Q: What surface of the target does this nanobody cover?

A: The target is an anti-sigma factor from Acidimicrobiia, possibly one domain of it. The modelled site is mostly helical, with acidic side chains beside hydrophobic ones. None of these binders has been made or assayed, so every structure and outcome is a prediction.

Q: Here are the sequences, numbered sequentially along each chain rather than by an antibody scheme.

Target: MSGQPEVDQVEEIKLTLPALVDYARVARLAVTGLASRMGFSYDEIEDLRIAVGELCSVLLDGTGDRLVFRCTLGAGSLEVEASREPVGPALAINELTRQILLAVVDEADFDLDLARVRVTKRRQD

Starting nanobody: QLQLVESGGGLVQAGGSMRLSCAASRNIIKYTMGWHRQAPGKQRELVAKIILGFTDYADSVKGRFTISRDNTKNTVYLQMNSLKVEDTAVYYCAALRFSGDYEYWGQGTQVTVSS

Folding the sequences together gives this model.
């Protein structure tokens, strides 16, 4: 446990929140805090803040009990996988949300039938 | 620190056309850009907005007004056709960062539609 190099170690941080609009702010704070700790620039952190806001907007459709954020911290990259529990009906994602995500992250993968969206942001350093 | 400068307003006859411009001091791609208007004695109201390539309009102007933008010039336009006297107002350009934290406003340009 202690003494392992952290440079190449992939870490996962899981955050489970009630599926309520008020908790979208908590999700944004958590992800931007992780990105800040990882050395992302101010602009990249703002991009991630926008992305998490869109993820919450897609997943908060009045169904489901919880939003789950699985953040995978890689070397110079942050992957955020957001999902709803229980899964419920397939996600409906409008074209505006898709275009906003593609404008602010490097990769976006949509698994609408499993109520899951994954985004990846890479640090430009 | 985004600065917005409107231009293109003036006097126009009812039924006429006019194009407003809003020049931004920085790149606007990550902003929701919009036009609002305020007639004398009335509250400011949203007229049109544009997010990336998506547009939305107030019911009172649908089919007559078109919002557009030119990212290479950092400029947003409002094309106003079939103008009515009730379109008379000061028109303001607004920009809202995608984050929703900051909203920027221009100083406005007067549009007067005479019958």

What does K30R/F54W/F98M do?

A: It ranks worse than the start, which remains the incumbent, the best design so far. The swaps touch all three binding loops, CDR1 to CDR3, but neither design docks reliably, so contacts cannot explain the result.

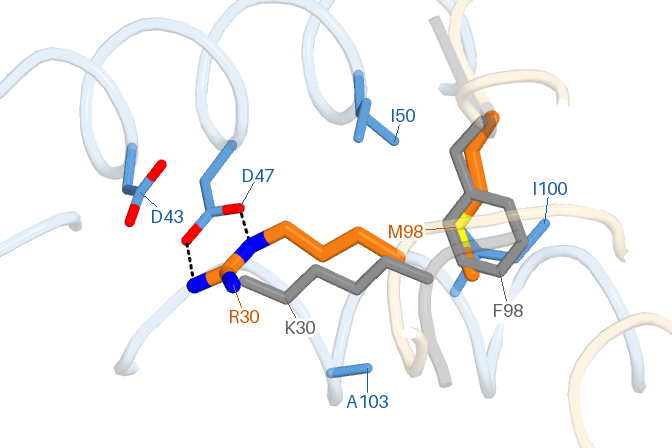
K30R and F98M near target Asp47, Ile50 and Ile100, with old side chains gray, new ones orange and target residues blue. In every panel, a dashed line is a polar contact in that particular model; the text follows the consensus of the predictions, so the two can differ.

Q: And I51L/L52I, in CDR2?

A: Predicted affinity falls. Only side-chain branching changes, and there is no trustworthy pose to show why that matters.

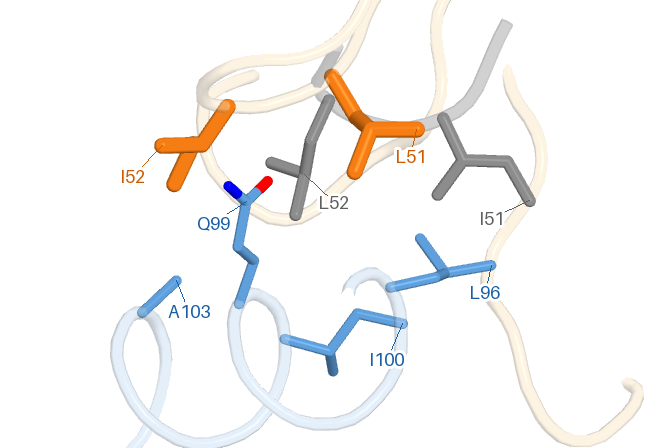
I51L and L52I beside target Leu96, Gln99 and Ile100.

Q: What about F54L?

A: It is predicted to be neutral, so the start stays. Trading the aromatic ring for a smaller hydrophobic group leaves the nanobody's placement uncertain.

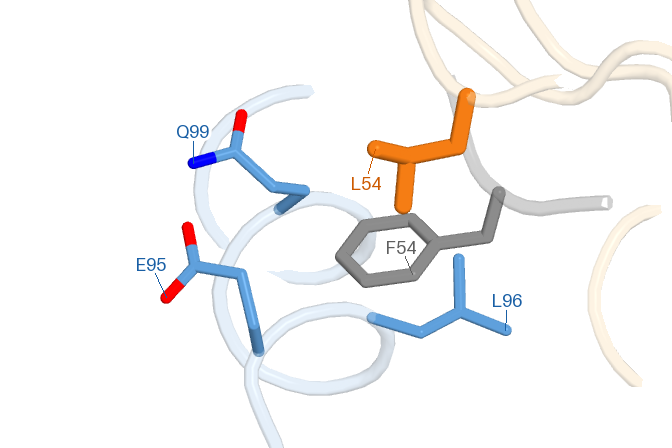
F54L with target Glu95, Leu96 and Gln99.

Q: How does L52K/S99K fare?

A: This variant ranks worse. It adds positive charge to CDR2 and CDR3 without settling into a definite pose.

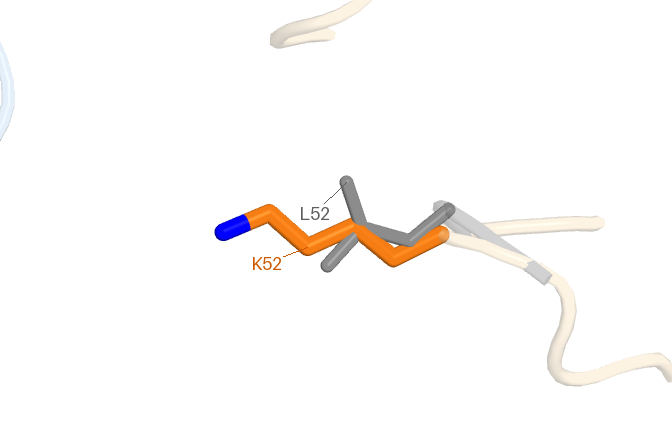
L52K, with the old binder laid onto the new pose and no target residue close enough to draw.

Q: And S99R?

A: Predicted affinity rises sharply, making this the incumbent. Where the serine design has no reliable placement, binder Arg99 in CDR3 lies against target Gly53 and Glu54. It forms a salt bridge with Glu54 and hydrogen bonds to the target's Ser57 and Gly53 backbone. Its long, positive side chain probably anchors the loop to an acid that serine cannot reach.

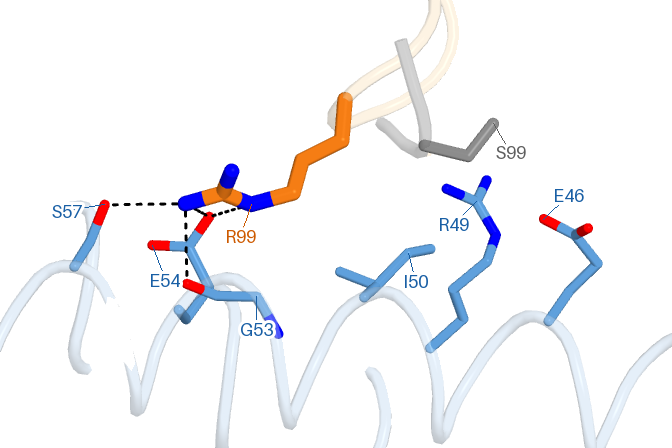
S99R among target Ile50, Gly53, Glu54 and Ser57.

Q: What comes of adding I51W/L52D/F98I?

A: Predicted affinity is far lower, and the pose becomes uncertain. In the incumbent, binder Ile51 rests on target Leu96, binder Leu52 on target Gln99 and Ile100, and binder Phe98 on target Ile50 and Ile100. Extra bulk or a buried charge could disrupt this largely hydrophobic patch, but no swap is isolated.

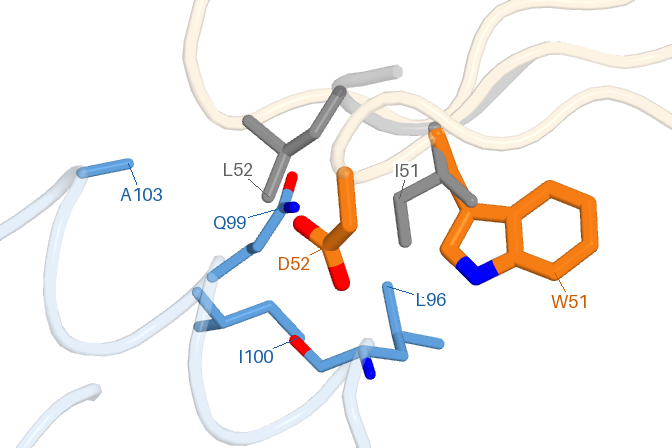
I51W and L52D laid onto the earlier pose, near target Leu96, Gln99 and Ile100.

Q: What about F54Y/F98K?

A: It ranks far worse and has no dependable docking. The incumbent's Phe54 lies along target Glu95, Leu96 and Gln99, while its Phe98 meets isoleucines. A lysine charge among those isoleucines is a plausible cost, though the tyrosine may contribute.

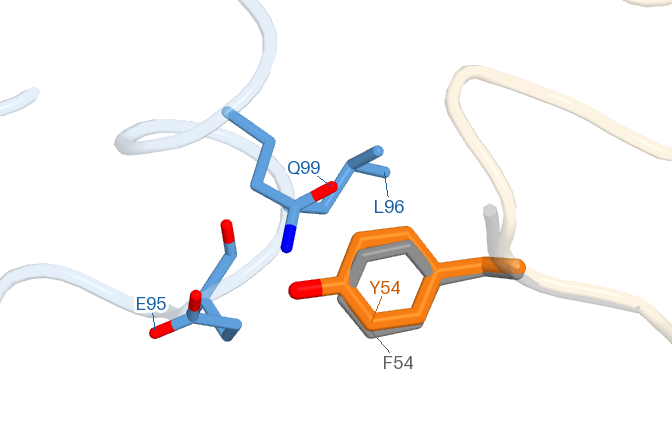
F54Y laid onto the earlier pose, beside target Glu95, Leu96 and Gln99.

Q: And R26S/G53S/R99W?

A: The combination is predicted to be deleterious. Binder Trp99 covers target Ile50, Gly53, Glu54 and Ser57 and hydrogen bonds to Glu54, but cannot replace the salt bridge. Binder position 26 loses a glancing contact with target Asp43, and binder Lys30 stops leaning on target Asp47. Binder position 53 has no stable contact either way. Removing positive charges near acids may explain the decline.

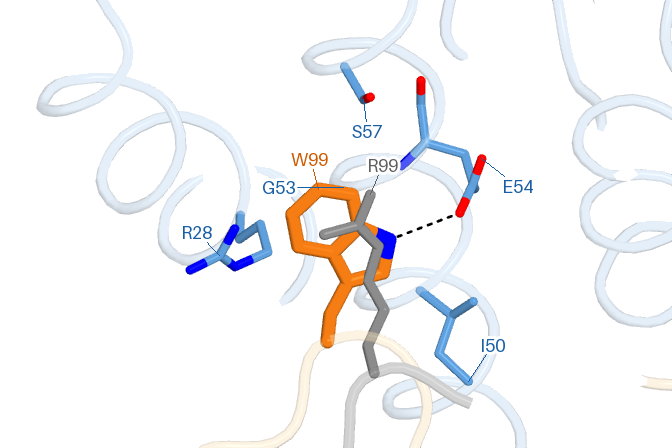
R99W with target Ile50, Gly53, Glu54 and Ser57.

Q: What does I29V/M33V do in CDR1?

A: Predicted affinity is higher, and both swaps join Arg99 in the incumbent. Neither position touches the target consistently, before or after, so contacts do not explain the gain.

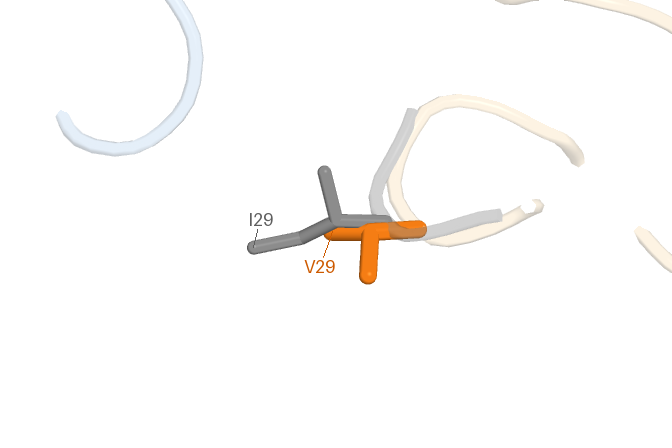
I29V, with no target residue close enough to draw.

Q: How about K30L/R97Y?

A: Predicted affinity falls steeply, and the placement becomes doubtful. Binder Lys30 normally touches target Val104 and forms a salt bridge with target Asp47, while binder Arg97 only grazes target Glu46. Both swaps remove positive charge, which probably suits this acidic helix poorly.

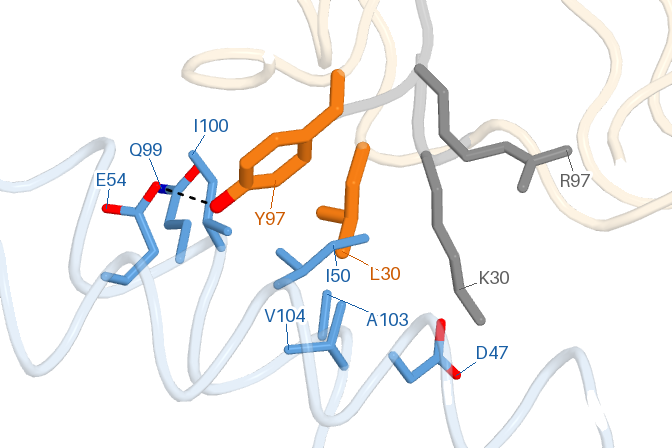
K30L and R97Y with target Asp47, Ile50, Ile100 and Val104.

Q: And L52I alone?

A: It ranks worse. Like leucine, isoleucine sits against target Gln99 and Ile100, and binder Arg99 even gains a backbone hydrogen bond to target Arg49. The contacts offer no clear cause, though branching nearer the backbone may fit less well.

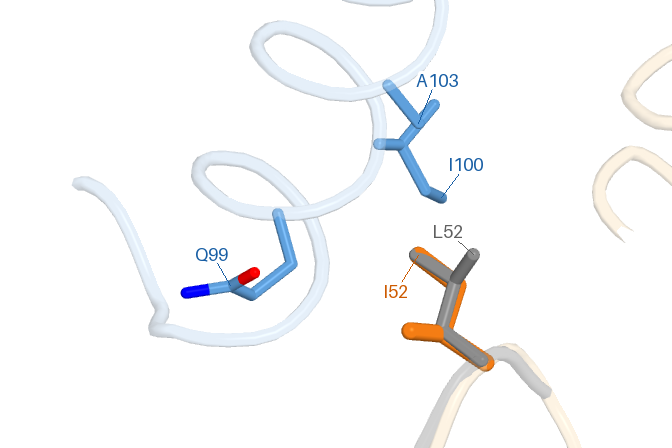
L52I beside target Gln99, Ile100 and Ala103.

Q: What happens with F98Y/R99S?

A: The pair is predicted to be strongly deleterious, with no reliable pose. Restoring serine removes the salt bridge to target Glu54, consistent with the earlier gain from arginine. Tyrosine also adds a hydroxyl where binder Phe98 meets target Ile50 and Ile100, so both swaps may matter.

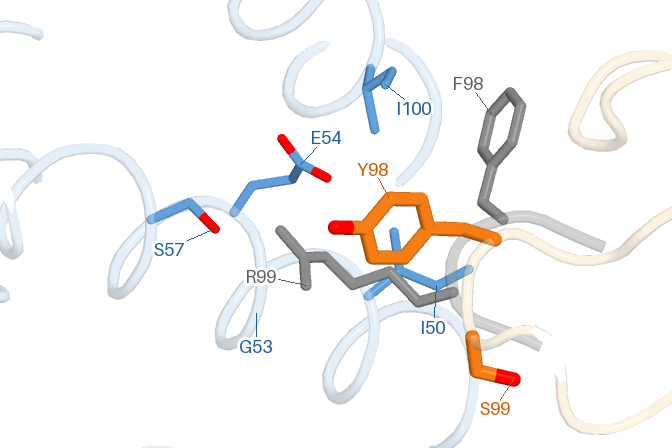
F98Y and R99S laid onto the earlier pose, near target Ile50, Glu54 and Ile100.

Q: What about L96V/F98L/D101E, all in CDR3?

A: This variant ranks better and becomes the incumbent. Binder Leu98 keeps phenylalanine's contact with target Ile50 but not Ile100, while binder positions 96 and 101 make no lasting contact before or after. Elsewhere, binder Arg97 gains a salt bridge to target Asp43, and binder Leu52 reaches target Ala103. Binder Lys30 and Arg99 lose close packing with target Asp47 and Glu54, respectively, but keep their salt bridges. The loop may be reseating, though no single swap can take the credit.

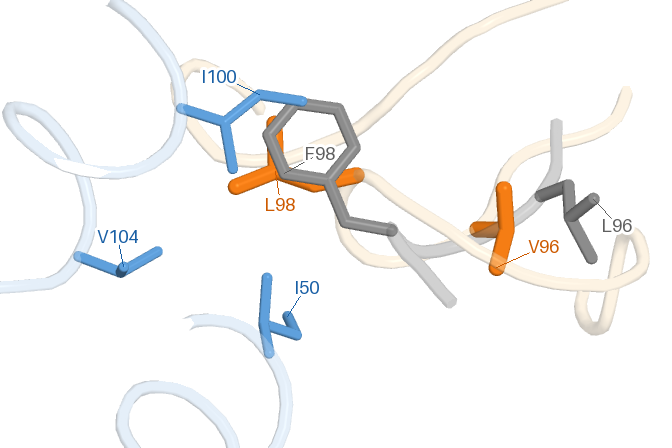
F98L and L96V with target Ile50, Ile100 and Val104.

Q: How does R99Y compare?

A: Predicted affinity is much lower. The incumbent's Arg99 pairs with target Glu54 and touches target Ile100. Tyrosine meets target Ile50 and Ile100 but offers Glu54 only a neutral hydrogen bond, suggesting that charge matters more here than packing.

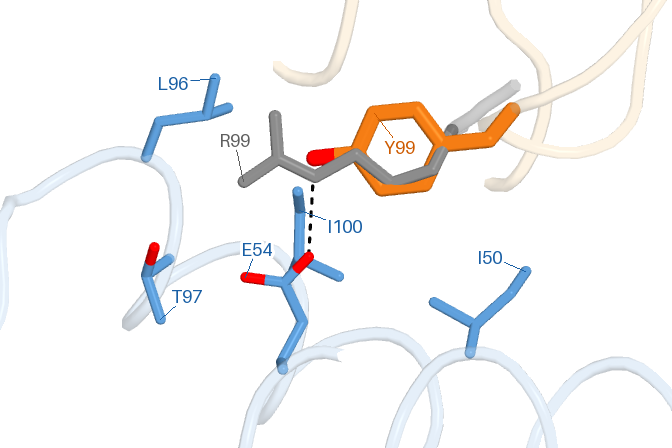
R99Y among target Ile50, Glu54 and Ile100.

Q: And R97N?

A: It ranks far worse and no longer docks convincingly. The incumbent's Arg97 lies against target Ile50 and forms salt bridges with target Asp43 and Asp47. Short, neutral asparagine presumably supplies neither the reach nor the charge.

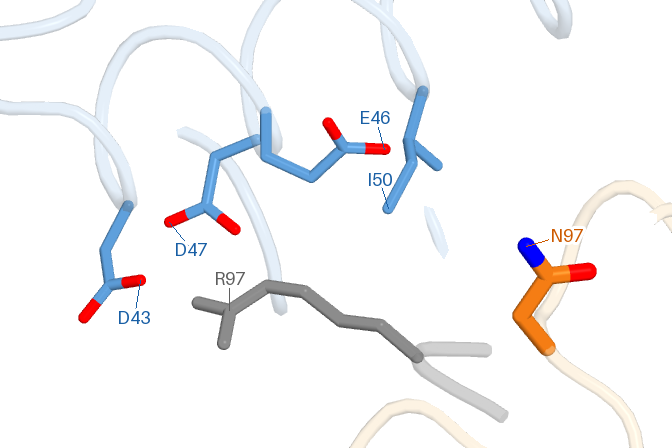
R97N near target Asp43, Glu46, Asp47 and Ile50.

Q: What does L52R/R97F do?

A: Predicted affinity falls a long way, and the pose is unresolved. Phenylalanine cannot keep binder Arg97's salt bridges, and arginine brings charge to where binder Leu52 nestles against target Gln99, Ile100 and Ala103. Either mismatch could be responsible.

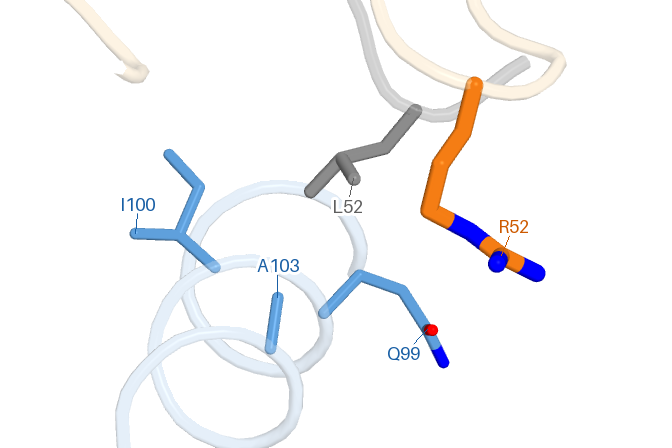
L52R laid onto the earlier pose, beside target Gln99, Ile100 and Ala103.

Q: And L98Y?

A: It is predicted to be strongly deleterious. Tyrosine extends beyond leucine's contact with target Ile50 to reach Ile100, Ala103 and Val104, and binder Arg99 regains packing against target Glu54. Binder Lys30 also leaves the like charge of target Lys121. However, binder Arg26 loses its salt bridge to target Asp43, and binder Ile51 loses target Ile100. The larger, more polar ring may gain its contacts by displacing more useful ones.

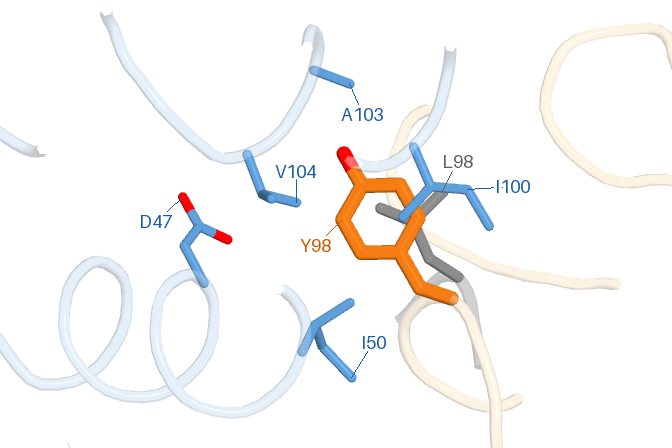
L98Y among target Ile50, Ile100, Ala103 and Val104.

Q: Which design is best overall?

A: The one carrying I29V/M33V/L96V/F98L/S99R/D101E. Its predicted affinity is far higher than the start's, with moderate confidence in the modelled interface.

Final nanobody: QLQLVESGGGLVQAGGSMRLSCAASRNIVKYTVGWHRQAPGKQRELVAKIILGFTDYADSVKGRFTISRDNTKNTVYLQMNSLKVEDTAVYYCAAVRLRGEYEYWGQGTQVTVSS

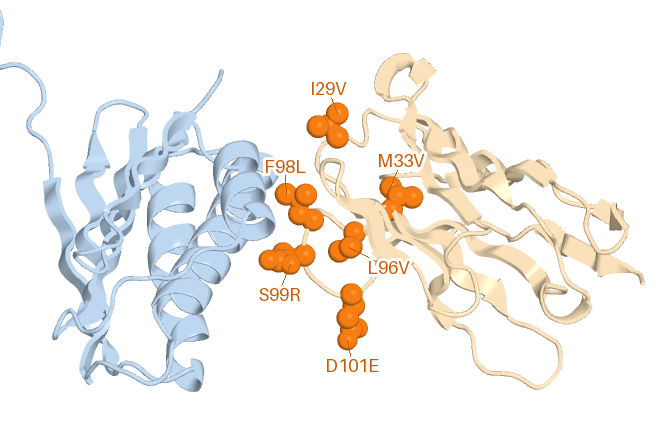
The whole final complex, with the target pale blue, the binder pale orange and side chains that differ from the start as orange spheres.

Q: So what does this target want from a binder?

A: The predictions favor long, positive side chains facing the acidic helix. The best support is for binder Arg99 at target Glu54 and binder Arg97 at target Asp43 and Asp47. Binder Arg26 and Lys30 pair with those same aspartates, though neither is swapped alone.

Beside these charges, the predictions favor hydrophobic packing: binder Leu98 on target Ile50, and binder Ile51, Leu52 and Phe54 over the helix bearing target Leu96, Gln99 and Ile100. They argue against neutral replacements at binder positions 97 and 99, tyrosine at 98 and isoleucine at 52. Charge at binder positions 52 or 98 also looks unfavorable, although that evidence comes only from combined swaps.